How does a small helical protein grip a surface that is part oily and part polar? The site on this DUF2294 family protein from Halanaerobiaceae mixes leucines, isoleucines and tyrosines with serines and acidic side chains. A binder has to cover the hydrocarbon without stranding polar groups away from water. Every structure and binding outcome here is computed rather than measured.

The target: MSKQLGYMIRQFRERKSISQQELSEISGLSQSFISSIENNLKSPTIRSLKELAQALDISHEELVKTALFPEKYIDVIKKNNLITGLNASIAKLYKYVIGTGPKRITTDIYKDVVIIRLKPYVSPILEQLSKSSEGKNILSNLARYLFDSYKVEFNKILNEYIGIKVDNIYCDYSNINEILLINIFSEEIL

The starting minibinder: GKEQRRRDVEQIRRELISTLSRIARIYAEMYAGTAEGRRQGRRARALRRYINRYADRLLREIEASQ

A model of the two together, with the target as the first chain:
């Protein structure tokens, strides 16, 4: 039971792309304690589970349920492993094309939809460009050009990790400087 | 001031064109001679013109401002 909890905490941390040190700073728990929990050397208290859940932006009830009933939540573990691999491969393709990696990737899977939010490193002046309608339109066109140009490579990554046919891909650029990729599949993913 | 705003516009132009050019160059190397490659090349040129027109308009607005 505690084995699955440590693994799950590590998976949620990695999905948010934060280090044990960063989780320590956010949660107020020592890095060595977090490492011990993730490696199943120590069991967290209910209080420390609450702090971890808050830092990871998840319900502590859900974290506790996953820890107590791991066989019932095996799909959560599988989903997090899939997201980690998918994000790493997308970041690699992005770095090859753009020259630098993204600042952050987050991915959500819901039924037949995969939503990928990719935050590029942008200069302060370019960061403000997205705040105007015309500036956002330029950035949206650039993002769409990027992903249309590398659609074959992107679809190969999706197929490698998901194994289901992608029916539609939508790309946009938000006013918070995130590239949005909305990928609709032919059937439910998990 | 006016001079800082002009420098900002040129930085925007430079960063957008640099990014677009890298994407387009890598793609053209991979898909040279195909109809899809030619279509994406036309899209890149159109987007470059749009970026340049946008930057030029902003510079004219800065020039005309008090």
């Amino acid at each position: 039971m505690s084995k699955q909890l440590g693994y799950m905490i590590r998976q949620f941390r990695e999905r948010k792309s934060i280090s044990q040190q960063e989780l320590s700073e956010i949660s107020g728990l020592s890095q060595s304690f977090i490492s011990s929990i993730e490696n199943n050397l120590k069991s967290p208290t209910i209080r420390s589970l609450k702090e971890l859940a808050q830092a990871l932006d998840i319900s502590h009830e859900e974290l506790v349920k996953t820890a107590l009933f791991p066989e019932k939540y095996i799909d959560v573990i599988k989903k997090n492993n899939l997201i980690t691999g998918l994000n790493a491969s997308i970041a690699k393709l992005y770095k090859y094309v753009i020259g630098t990696g993204p600042k952050r990737i987050t991915t959500d899977i819901y039924k037949d939809v995969v939503i990928i939010r990719l935050k590029p490193y942008v200069s302060p002046i370019l960061e403000q460009l997205s705040k105007s309608s015309e500036g956002k339109n330029i950035l949206s066109n650039l993002a769409r050009y990027l992903f249309d140009s590398y659609k074959v490579e992107f679809n190969k990554i999706l197929n490698e990790y998901i194994g289901i046919k992608v029916d539609n891909i939508y790309c946009d650029y938000s006013n918070i400087n995130e590239i949005l990729l909305i990928n609709i599949f032919s059937e439910e993913i998990l | 001031g006016k001079e800082q705003r002009r420098r900002d516009v040129e930085q925007i132009r430079r960063e957008l064109i640099s990014t677009l050019s890298r994407i387009a160059r890598i793609y053209a190397e991979m898909y040279a001679g195909t109809a899809e490659g030619r279509r994406q090349g036309r899209r890149a040129r159109a987007l470059r013109r749009y970026i340049n027109r946008y930057a030029d308009r902003l510079l004219r607005e800065i020039e005309a401002s008090q």

The binder lays two helices across the site. Residues numbered up to 66 are the binder's, and those from 95 upward are the target's. Each variant is made from, and compared with, the best design so far, called the incumbent.

We begin with L16A and L47R. The binder's Leu16 rests on the target's Leu126 and Leu129, and Leu47 on Asn141 and Leu142. Introducing the pair sharply lowers predicted affinity, and no reliable binding position emerges. Alanine may leave a hollow while arginine brings charge to an oily patch, but either could be responsible.

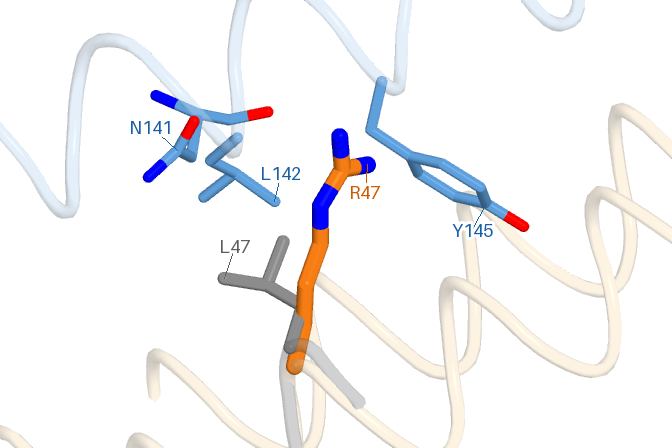
L47R laid onto the incumbent's pose near Asn141, Leu142 and Tyr145, with the old side chain gray, the new one orange and the target blue. Here and below, any dashes link polar atoms that lie close in one sampled model; the description keeps to bonds found in a majority of the models.

Next is M30L, in the first helix, where methionine only grazes Tyr150 and Glu153. The modelled hold on the target gets tighter, and this becomes the incumbent. Leucine brushes the same residues and Tyr96. Such light contacts explain little, though a less flexible side chain may cost less to settle in place.

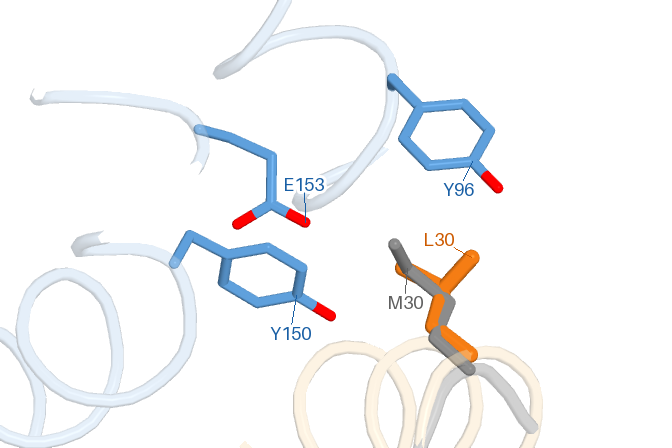
M30L beside the target's Tyr96, Tyr150 and Glu153.

Y31K comes paired with Q40K. Tyr31, in the binder's loop, hydrogen-bonds to Glu153. Gln40, in the second helix, lies against Tyr145, bonds to it through its own backbone, and also bonds to Ser149. The replacements are expected to weaken binding greatly. The binder shifts to another pose in which neither lysine keeps a steady contact, perhaps because those hydrogen bonds helped position it.

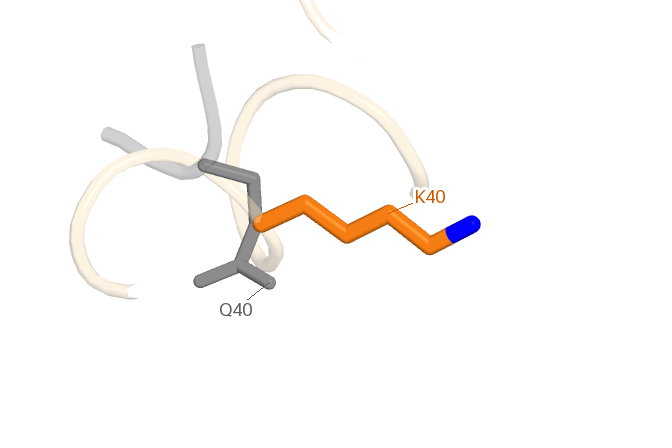
Q40K, with the old binder laid onto the new pose and no target residue close enough to draw.

Now Q40K, at that same Tyr145 and Ser149 contact, joins L59F, whose leucine has no lasting contact with the target. The prediction: much weaker binding, with no convincing pose. Suspicion falls on the lysine shared with the previous variant, although its companions cannot be excluded.

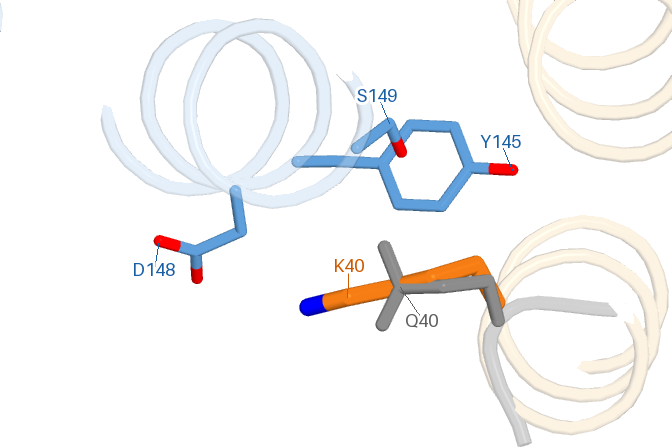
Q40K laid onto the incumbent's pose near Tyr145, Asp148 and Ser149.

I23L and A44V alter the middle of the interface. Ile23 nestles among Val97, Ile98, Tyr145 and Leu146, its backbone bonded to Tyr150, while Ala44 sits against Tyr145. Introducing both cuts predicted affinity steeply and leaves the docking uncertain. The side chains remain hydrophobic, so shape is the likelier issue: leucine branches differently, and valine needs more room than alanine.

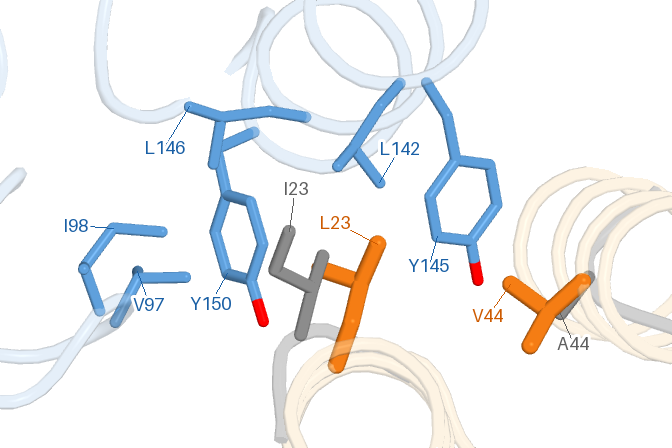
I23L and A44V laid onto the incumbent's pose among Val97, Ile98, Leu142, Tyr145, Leu146 and Tyr150.

The next replacements are L16W, on the Leu126 and Leu129 patch, and R22L. Arg22 lies along Val97 and Ile98 and hydrogen-bonds to the target's backbone from Tyr96 to Ile98. The computed grip is far looser, and the binder finds no dependable placement. Tryptophan may be too bulky, and leucine's side chain cannot supply arginine's hydrogen bonds.

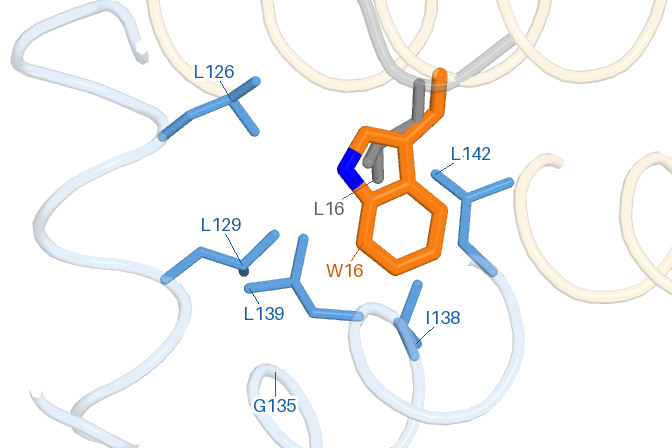
L16W laid onto the incumbent's pose near Leu126, Leu129, Ile138 and Leu142.

R22K changes that backbone-binding arginine while keeping its charge, and A44M enlarges the alanine facing Tyr145. Together they are expected to weaken binding severely, with no trustworthy pose. Lysine lacks arginine's broad fan of hydrogen-bond donors, and methionine could crowd the tyrosine. Either might be enough.

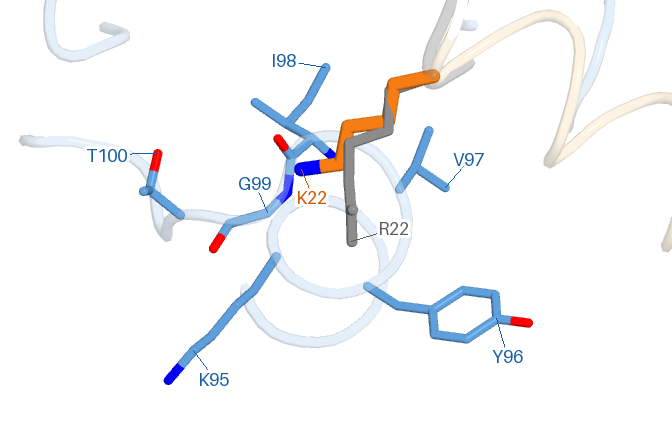
R22K laid onto the incumbent's pose beside the target's Lys95 to Thr100.

Then come Y27L and E36F. Tyr27 presses on Ser149 and Tyr150, with a backbone bond to the latter, while Glu36 makes no steady contact. The pair strengthens predicted binding, and both replacements are carried forward. Leu27 retains the tyrosine's contacts, Phe36 reaches Ser149, and Tyr31 now leans on Glu153. Arg22's bond to Ile98 drops out, as does some packing on Tyr145. Better coverage around Ser149 may outweigh those losses, though the credit cannot be divided.

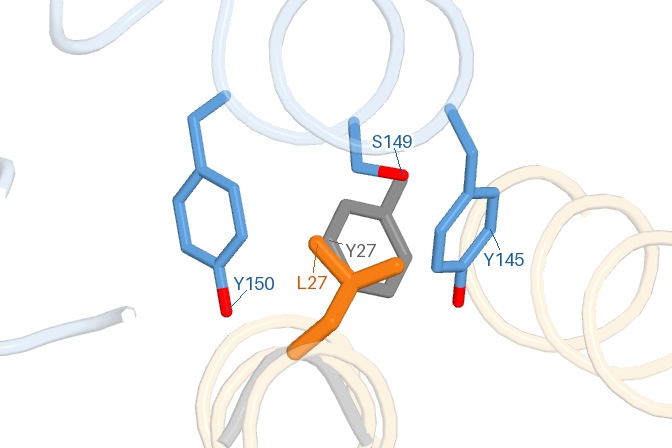
Y27L beside the target's Tyr145, Ser149 and Tyr150.

E15M replaces a first-helix glutamate that hydrogen-bonds to Ser123 and touches Leu126. Introducing it lowers predicted affinity drastically, and no credible pose remains. This single replacement suggests that the polar tip matters: methionine could cover a leucine, but it is a poor partner for a serine hydroxyl.

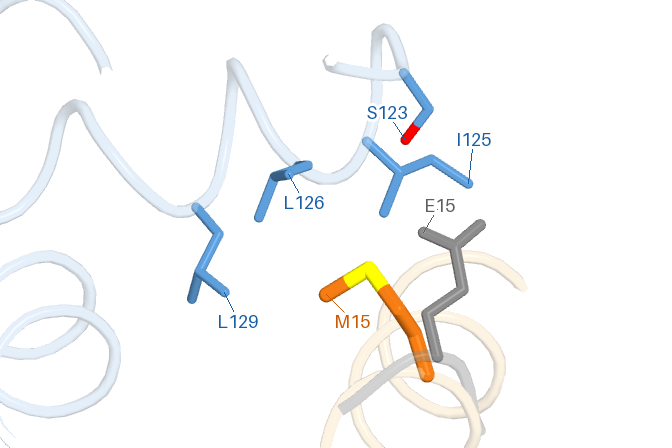
E15M laid onto the incumbent's pose near Ser123, Ile125, Leu126 and Leu129.

I26K and Y31K place lysines in and near the binder's loop. Ile26 contacts Tyr96, Val97 and Tyr150, and Tyr31 both touches and bonds to Glu153. The modelled hold is tighter, giving a new incumbent. Lys26 packs only against Tyr96, Lys31 just skims Glu153, and Arg22 trades its bond to Tyr96 for one to Ile98. The contacts do not explain the gain, though positive charge may suit the neighborhood of Glu153. Y31K is evidently tolerable in this setting.

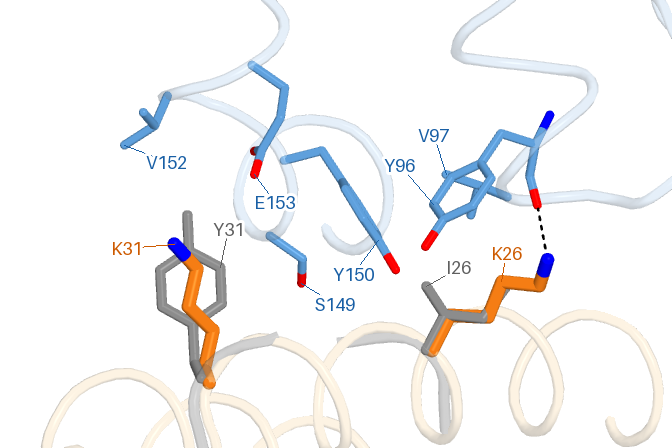
I26K and Y31K with the target's Tyr96, Val97, Tyr150 and Glu153.

I12A shrinks a side chain lying on Ile125 and Leu129, while A32P alters a loop residue with no steady contact. They are expected to leave binding about as it is, so the incumbent stays. Ala12 only brushes the patch, and Pro32 stays clear. Leu16 moves from Leu129 to Ile138, Arg22 regains its Tyr96 bond, and Leu30 meets Glu153, adjustments that may offset the lost bulk.

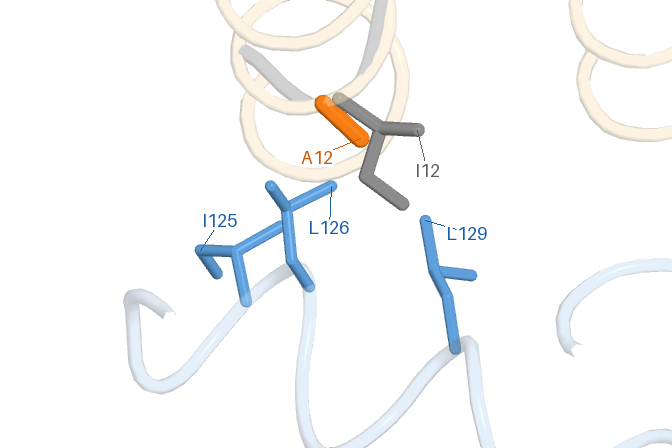
I12A beside the target's Ile125, Leu126 and Leu129.

L16Y returns to the leucine on Leu126 and Leu129, this time with K26N at the Tyr96 contact. The computed result is far weaker binding and no settled pose. Alanine, tryptophan and tyrosine at position 16 have all appeared in much poorer variants, hinting at a leucine-sized space, but each came with a second replacement.

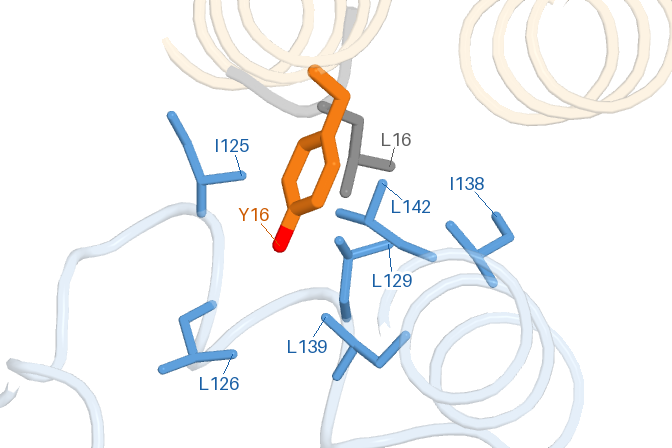
L16Y laid onto the incumbent's pose near Leu126, Leu129, Ile138 and Leu142.

Q40K now appears alone, replacing the glutamine that meets Tyr145 and Ser149. Introducing it sharply reduces predicted affinity and leaves no reliable pose. Lysine by itself could therefore account for both earlier results involving it. Glutamine's neutral amide both donates and accepts hydrogen bonds, whereas lysine only donates and carries a charge that is costly to shield from water.

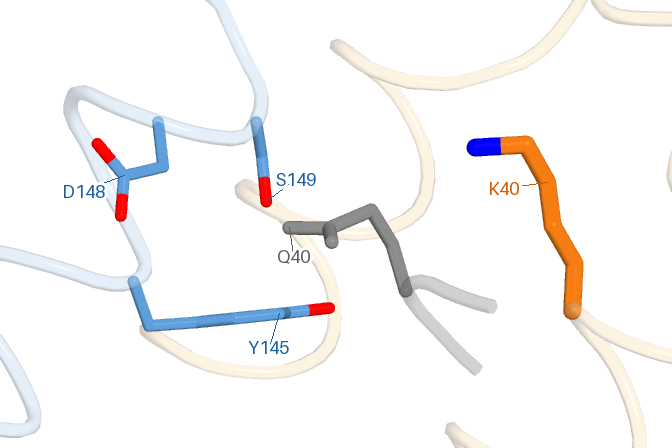
Q40K alone, laid onto the incumbent's pose by Tyr145, Asp148 and Ser149.

D8E lengthens an acidic side chain that touches Ile125. The predicted hold is neither appreciably tighter nor looser, and the replacement is not kept. Glutamate makes the same contact, and Leu16 picks up Ile138. This end of the interface seems to have room for either acid.

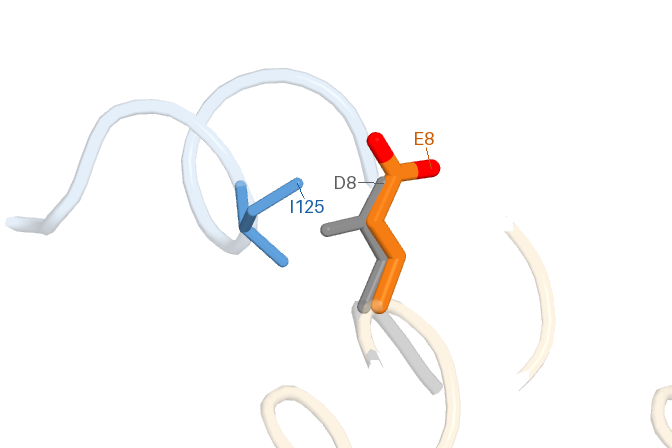
D8E beside the target's Ile125.

G1S changes the binder's first residue, which has no steady target contact. It is expected to leave binding essentially unchanged, and the incumbent stands. Serine also stays clear. Leu16 again touches Ile138, and since unrelated replacements produce that contact, it probably reflects minor play in the model.

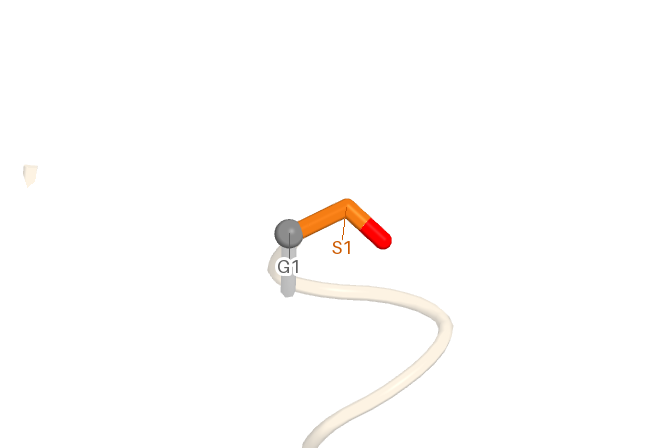
G1S, with no target residue close enough to draw.

G1S is then combined with R38E, a charge reversal at a second-helix position that is also out of contact. Predicted binding stays about the same, and neither is adopted. Both new side chains remain off the target, which probably explains the indifference.

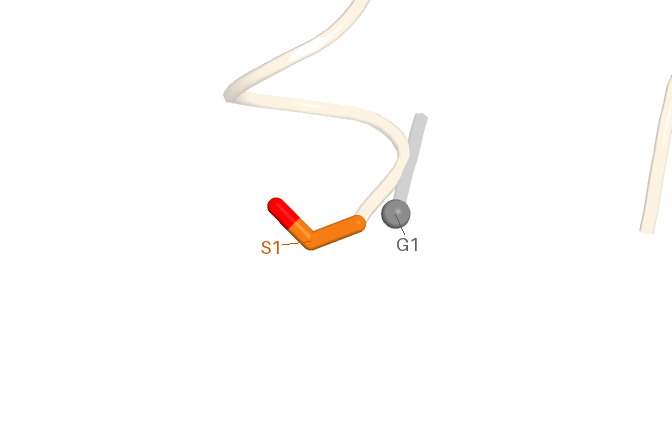
G1S from the paired variant, again with no target residue near enough to show.

L20E and R43M exchange oily and charged character. Leu20 sits on Leu142 and Tyr145, while Arg43 lies against Tyr145 and forms a salt bridge with Asp148. Introducing them greatly lowers predicted affinity. Glu20 keeps Tyr145 but loses Leu142, and Met43 only grazes its neighbors, without the salt bridge. Packing of Arg22 on Ile98 and Leu27 on Tyr150 also disappears. Burying an acid and removing an ion pair are both plausible costs.

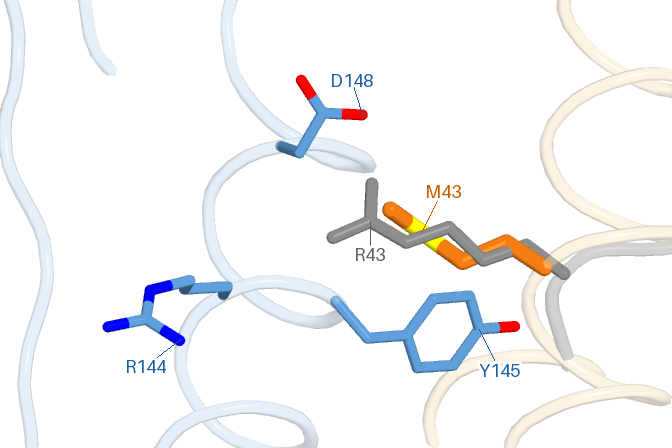
R43M beside the target's Arg144, Tyr145 and Asp148.

The best design carries I26K, Y27L, M30L, Y31K and E36F. It is predicted to bind far better than the start, with a confidently modelled interface.

Its sequence: GKEQRRRDVEQIRRELISTLSRIARKLAELKAGTAFGRRQGRRARALRRYINRYADRLLREIEASQ

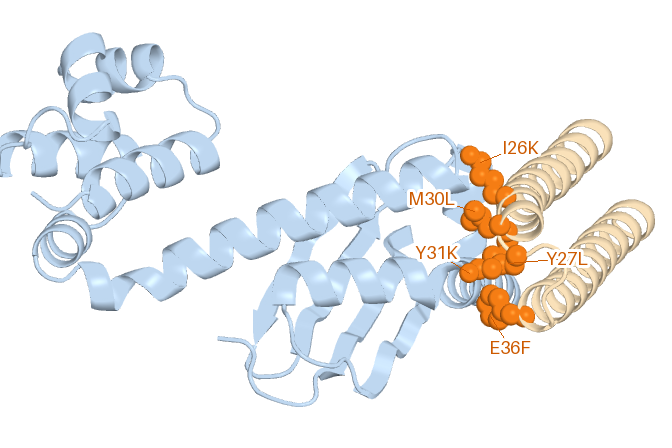
The final complex, with the target pale blue, the binder pale orange and side chains that differ from the start as orange spheres.

What does this target want? The predictions favor a closely fitted hydrophobic middle: binder Leu16 on Leu126 and Leu129, Leu20 and Leu47 on Leu142, Ile23 among Val97, Ile98, Tyr145 and Leu146, and little Ala44 against Tyr145. Variants that reshape or charge these positions fare badly, although the evidence comes from paired replacements.

Around that middle, they favor specific polar partners. The clearest cases are Glu15 for the target's Ser123 and Gln40 for Ser149 and Tyr145, where methionine and lysine, respectively, should be avoided. Arg22 against the Ile98 backbone and Arg43 opposite Asp148 also look worth keeping. Tyr50, Tyr54 and Arg57 extend the interface toward Asn137, Ile138 and Glu134, but remain untested.

The predicted gains cluster around the binder's loop, with Leu27, Leu30 and Phe36 covering Ser149 and Tyr150, and lysines near Tyr96 and Glu153. That rim looks the most promising place to vary, provided the hydrophobic fit and its polar anchors stay intact.